Side-chain substitutions in a minibinder against a bacterial effector-binding domain

The target is the effector-binding domain of a bacterial transcriptional regulator.

Target sequence: MIDTPQIVQTDEQPAAVIHLVVSCAEIVEAMDSAIAEVLSTLAAQGLSPAGPCFSFHRRRPTDTFDFEVGFPVDRPLNPAGRVRMGKLPAAKVARTVYRGGYEGLGTAWGQFCAWIDAEGLNPQDCLWERYVSGPESNPDPATWRTELNRPLVP

Starting minibinder sequence: NNLYSSRKWLRWMRMLELALSGPWFEEAVGHMSREEAERMFERYYERLRELPDSEELRRLKERVIARMERLLEEQ

All structures and effects on binding described here are predicted by computation, and none has been measured experimentally.

The first variant, L16I/L18Q/Y44R, has much weaker predicted binding than the starting design, which serves as the initial reference. In that design, Leu16 and Leu18 of the binder's first helix rest against target Val28 and the Tyr102/Tyr131 pair, respectively, while Tyr44 of its third helix hydrogen-bonds to the backbone of target Cys24 and Ala25. The variant cannot be placed reliably on the target. Polar side chains may suit these largely nonpolar sites poorly, but the three effects cannot be separated.

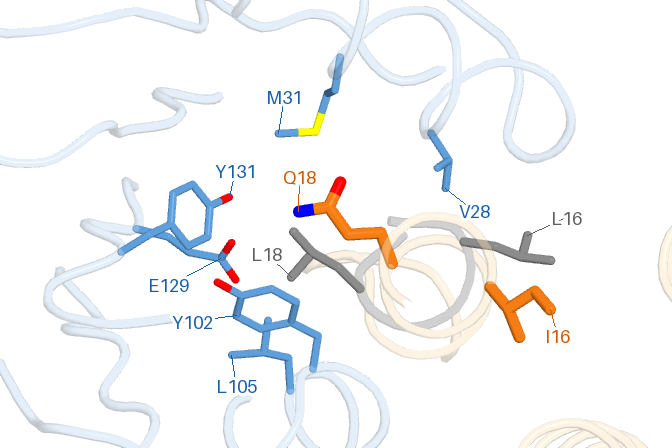
Binder substitutions L18Q and L16I, with old side chains in gray, new ones in orange, and target residues including Val28, Tyr102 and Tyr131 in blue. Here and below, any dashes link polar atoms that lie close in one sampled model; only those that persist from model to model count as bonds in the text.

The pair L18I/M32F is predicted to be harmless but brings no gain, and it is not retained. Binder Ile18 meets the same two target tyrosines as leucine did, suggesting that a similar aliphatic group can serve there. In a binder loop, residue 32 trades target Cys24 for Asp63 on becoming phenylalanine.

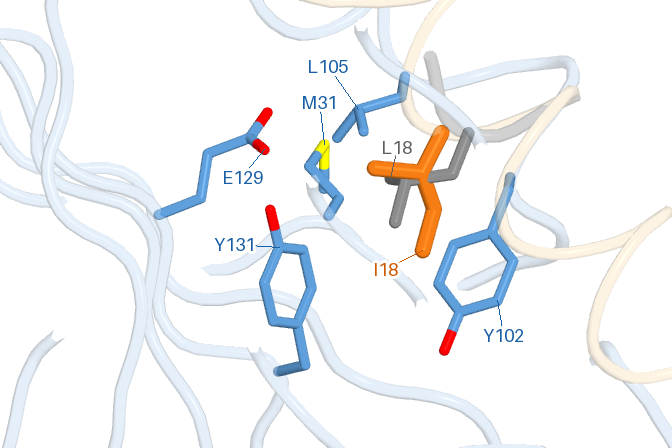
Binder substitution L18I beside target Met31, Tyr102, Leu105 and Tyr131.

With L18A/S21M/A28G/H31Q, the modelled interaction gets far weaker. In the reference, binder Ser21 hydrogen-bonds to the target backbone at Tyr102 and Gly106, while Ala28 and His31 of the binder's second helix both meet target Pro61. No dependable bound arrangement emerges for the variant. Alanine removes most of the leucine's packing surface, methionine lacks the serine hydroxyl, and glycine tends to destabilize helices, so several causes are plausible.

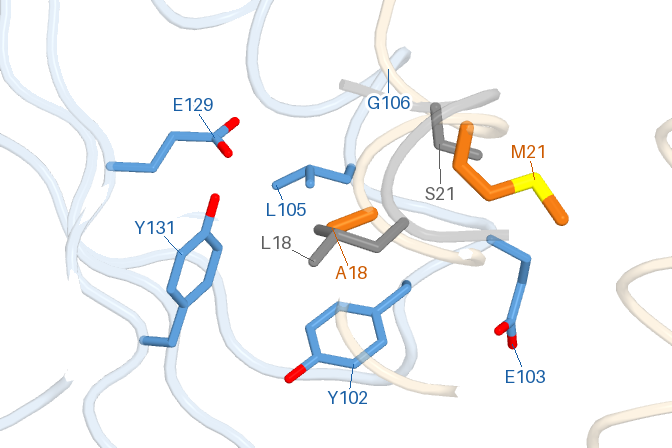
Binder substitutions S21M and L18A near target Tyr102, Gly106 and Tyr131.

The combination S6Q/W24L/R49K is expected to enhance affinity and becomes the reference. Of these binder positions, only 24, in the second helix, touches the target consistently. Leucine keeps the tryptophan's contacts with target His57, Pro61 and Leu127, gives up Arg59, Arg60 and Cys126, and adds Phe65. Neighbouring binder Phe25 also reaches target Ile27. The smaller side chain may seat the helix better in this hydrophobic patch, although W24L is not tested alone.

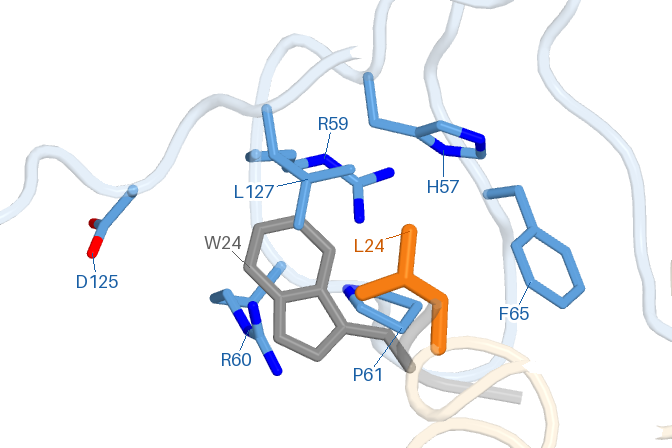
Binder substitution W24L among target His57, Pro61, Phe65 and Leu127.

Introducing E17D/F25L is predicted to diminish binding sharply. Binder Phe25 lies against target Cys24, Ile27 and Phe65, whereas leucine only grazes Cys24. In the first helix, binder Asp17 still touches target Tyr102 and, like the glutamate before it, holds a negative charge close to target Glu103. The binder shifts and loses its backbone hydrogen bond to target Gly106. A reasonable inference is that the variant sacrifices aromatic packing without relieving any repulsion.

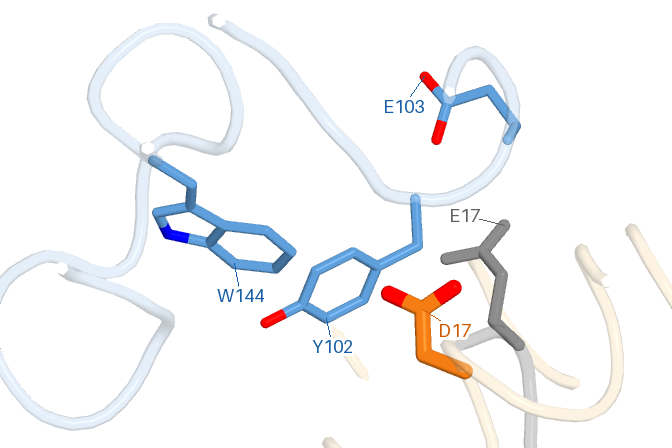
Binder substitution E17D with target Tyr102, Glu103 and Trp144.

For E27I/R63N, predicted binding is much weaker. Binder Glu27, in the second helix, forms a salt bridge with target Arg60, and binder Arg63, in the fourth, forms one with target Glu103. The neutral replacements can make neither, which may explain why the variant has no well-defined position on the target.

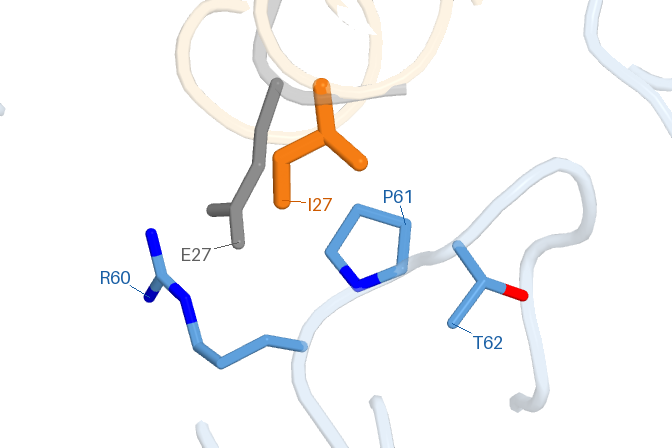
Binder substitution E27I, overlaid on the reference pose, near target Arg60, Pro61 and Thr62.

The variant R14K/M32V/R63M is expected to reduce affinity greatly. In the reference, Arg14 of the binder's first helix lies along target Pro135 and Trp144, and binder Met32 touches target Cys24. The new complex is too uncertain for its contacts to be read. Lysine keeps the charge but lacks arginine's flat guanidinium group, and methionine at binder position 63 cannot form the salt bridge to target Glu103. Either loss could contribute.

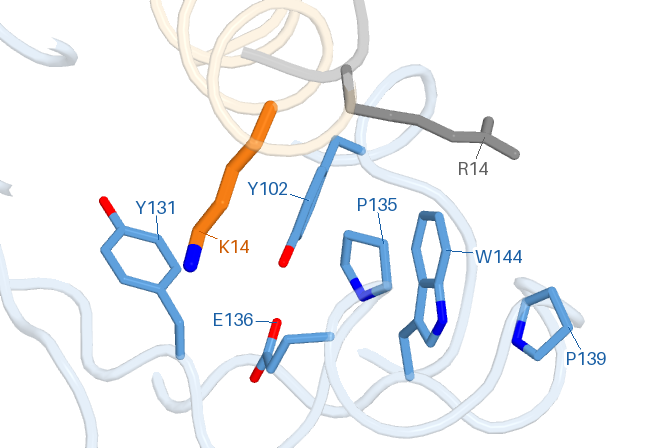
Binder substitution R14K near target Tyr102, Pro135 and Trp144.

Together, the substitutions S5K/R14Y are predicted to be helpful, and both pass into the reference. Binder position 5 has no persistent target contact before or after. Binder Tyr14 preserves the packing against target Pro135 and Trp144 and extends it to Tyr102, while binder Met15 gains contact with target Asp32. Aromatic rings pack well against proline and other rings, so this site probably rewards a broad, flat surface more than a positive charge, though a contribution from S5K cannot be excluded.

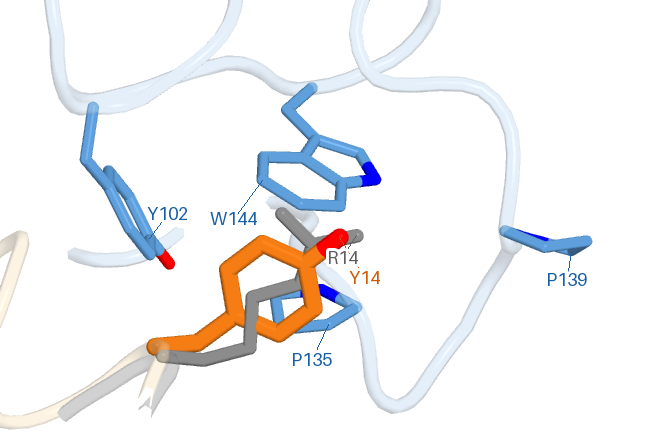
Binder substitution R14Y with target Tyr102, Pro135, Pro139 and Trp144.

With R11H/L18R/P23R/E27D, the modelled interaction gets weaker. The salt bridge from Arg11 of the binder's first helix to target Asp32 gives way to a histidine hydrogen bond, and binder Met15 loses target Met31 and Asp32. Binder Arg18 still meets target Tyr102 and Tyr131, binder Arg23 keeps the proline's contact with target Trp109 and adds Leu127, and binder Asp27 still pairs with target Arg60. The cost may come from the lost ion pair or from placing charges in nonpolar surroundings.

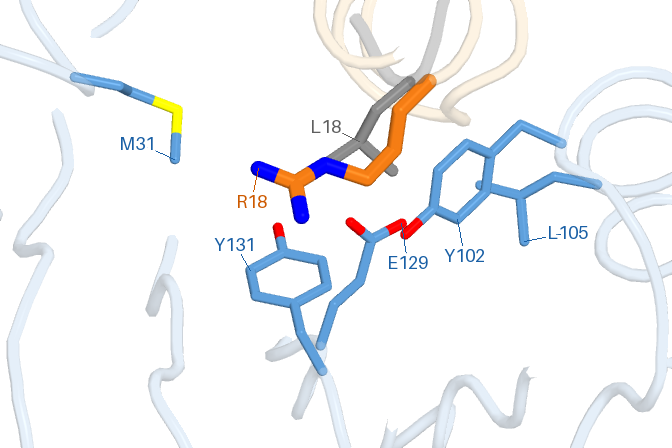
Binder substitution L18R among target Tyr102, Leu105, Glu129 and Tyr131.

The set R11H/E17R/E27Y/A28D is predicted to be very harmful. Arginine at binder position 17 might in principle complement target Glu103, but the variant also removes the binder's salt-bridge partners for target Asp32 and Arg60. It further puts a carboxylate where binder Ala28 fits against nonpolar target Pro61 and Phe65. No trustworthy complex results, and the effect of the charge reversal itself remains unknown.

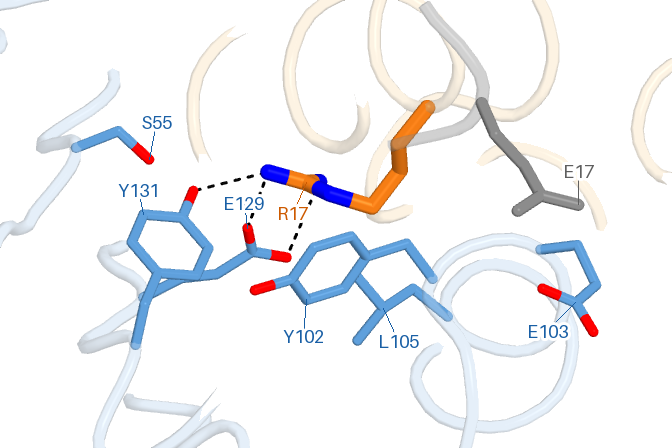
Binder substitution E17R near target Tyr102, Glu103 and Glu129.

Combining F25Y/M32I makes predicted binding far weaker. Binder Met32 only brushes target Cys24 in the reference, whereas binder Phe25 is set among target Cys24, Ile27 and Phe65. The added hydroxyl is therefore the likelier cause, since burying a polar group without a partner is costly. The variant's placement is too uncertain to confirm this.

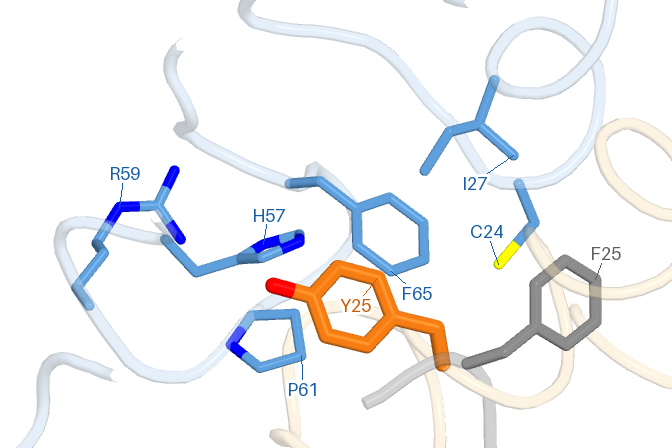
Binder substitution F25Y, overlaid on the reference pose, with target Cys24, Ile27, His57 and Phe65.

In F25Y/E36A/A66R, the modelled interaction again gets much weaker. Binder positions 36 and 66, in the third and fourth helices, make no lasting contact with the target. Binder Tyr25 keeps target Cys24 and Phe65 but loses Ile27, and the binder shifts, parting its Met15 from target Val28. Similar results with different accompanying substitutions strengthen the inference that this site disfavors the hydroxyl.

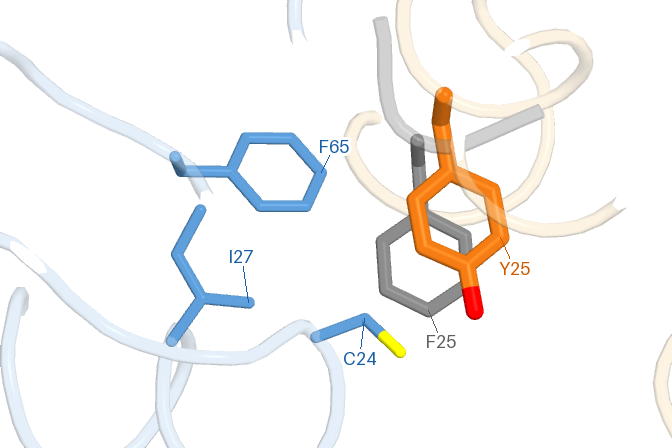
Binder substitution F25Y beside target Cys24, Ile27 and Phe65.

The substitutions M15R/E17Q/L24N/F25M are predicted to diminish binding severely. Binder Met15 lies against target Val28, Met31 and Asp32, but arginine here only skims Asp32 and Ile35. The binder moves, its residues 17, 24 and 25 disengage, and its Arg11 and Trp12 lose their polar links to target Asp32 and Glu29. Replacing Leu24 and Phe25 together plausibly deprives the binder's second helix of its hydrophobic anchor.

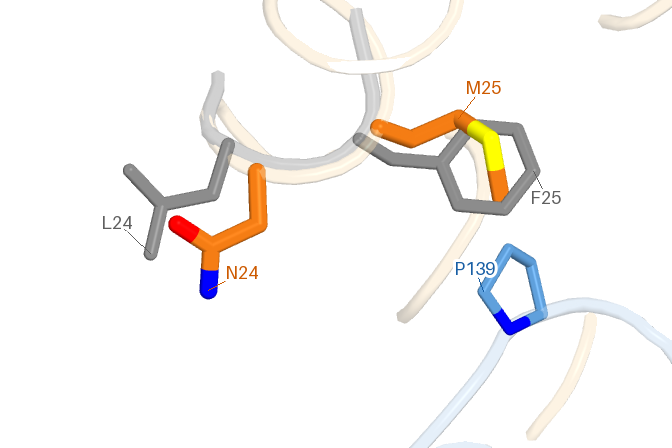
Binder substitutions L24N and F25M, with the reference binder overlaid on the variant's pose and target Pro139 drawn.

For E27M/H31N/M40F/Y44F, a large reduction in affinity is expected. Binder Met27 touches target Arg60 but cannot form the salt bridge, and binder Asn31 lacks the histidine's hydrogen bond to target Pro61. In the binder's third helix, Phe40 covers target Cys24 and Ala25 as methionine did, while Phe44 touches Ala25 without the tyrosine's hydrogen bonds. The combined loss of polar interactions, with little new packing in return, may account for the result.

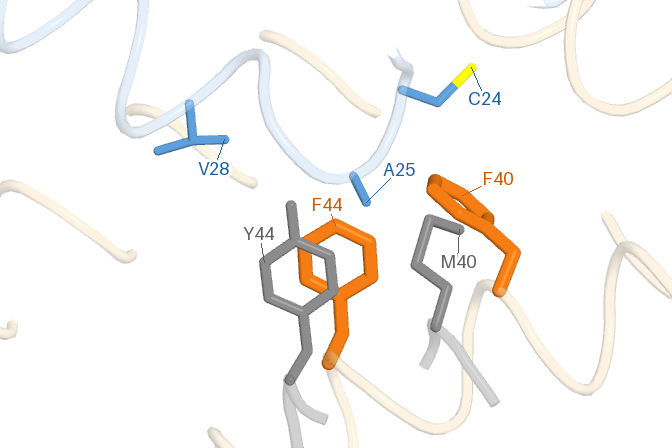
Binder substitutions Y44F and M40F near target Cys24, Ala25 and Val28.

The variant N1S/A19V/M32I/Y44W is predicted to boost binding and becomes the reference. Val19, in the binder's first helix, rests against target Val28, which alanine scarcely reached. Binder Trp44 also settles on Val28, giving up the tyrosine's hydrogen bonds to the target backbone. Binder Ile32 and His31 now meet target Asp63, and the binder's first residue still has no stable contact. Added nonpolar packing around Val28 probably helps, although no substitution is isolated. The hydrogen bond from binder His31 to target Pro61 is lost too, so neither it nor those of Tyr44 appear essential. The presence of M32I here also points to F25Y as the problem in their earlier pairing.

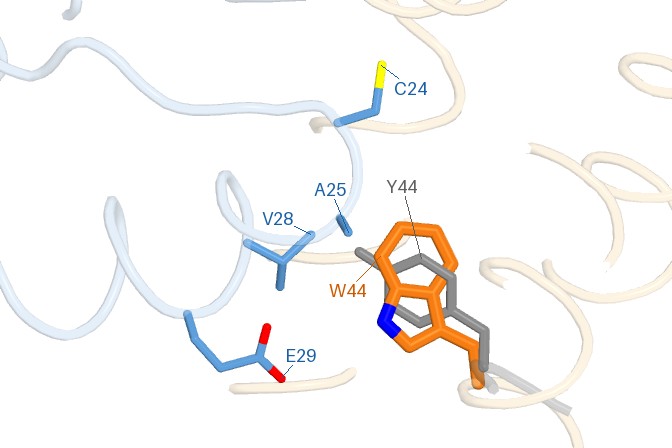
Binder substitution Y44W with target Cys24, Ala25, Val28 and Glu29.

With M15R/M40I, predicted binding is essentially unchanged, and the reference stands. Binder Arg15 keeps the methionine's contacts with target Val28, Met31 and Asp32 and adds a salt bridge to Asp32, while binder Ile40 stays on target Cys24 and Ala25. The cost of stripping water from the charges may offset the new ion pair. This tolerance suggests that M15R alone does not explain the weak predicted binding of M15R/E17Q/L24N/F25M.

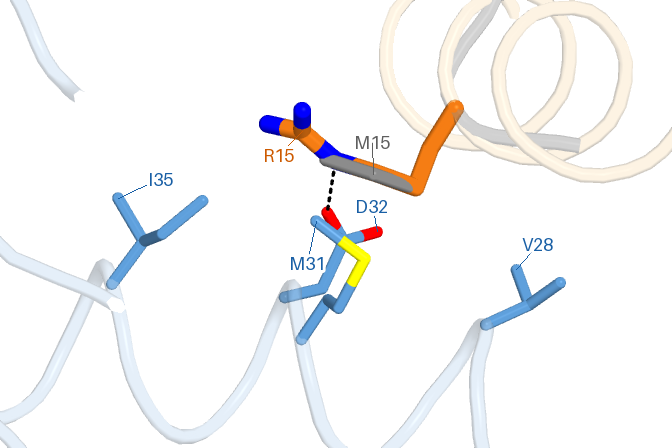
Binder substitution M15R beside target Val28, Met31, Asp32 and Ile35.

The best design overall carries N1S/S5K/S6Q/R14Y/A19V/W24L/M32I/Y44W/R49K. Its interface is modelled with confidence, and its predicted binding is much stronger than that of the starting design.

Final sequence: SNLYKQRKWLRWMYMLELVLSGPLFEEAVGHISREEAERMFERWYERLKELPDSEELRRLKERVIARMERLLEEQ

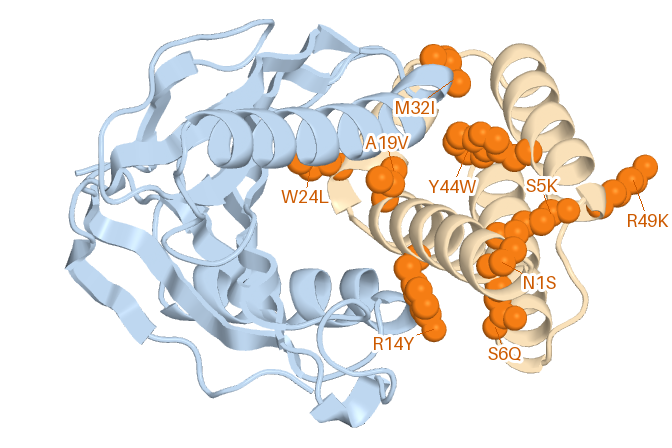
The whole final complex, with the target in pale blue, the binder in pale orange and the side chains that differ from the start as orange spheres.

Against this target, the predictions favor a binder that covers several nonpolar patches with well-fitted side chains. Binder Leu24, Phe25 and a small Ala28 suit the surface formed by target Cys24, Ile27, His57, Pro61, Phe65 and Leu127, with the evidence strongest for phenylalanine at 25. Tyrosine at binder position 14 and leucine or isoleucine at 18 suit the rings of target Tyr102, Tyr131, Pro135 and Trp144. Binder Met15, Leu16, Val19 and Trp44 gather around target Val28. Binder positions 15, 32 and 40 accept some variation.

Around this core, the favored designs keep the hydrogen bonds of binder Ser21 and the salt bridges from binder Arg11, Glu27, Arg47 and Arg63 to target Asp32, Arg60, Glu29 and Glu103, respectively, although Arg47 is never varied. The predictions argue against a hydroxyl or a nonaromatic side chain at binder position 25, polar or very small residues at 18, polar residues at 24 or 28, and removal of the charges at 11, 27 and 63. Because every variant combines substitutions, each of these preferences remains an inference.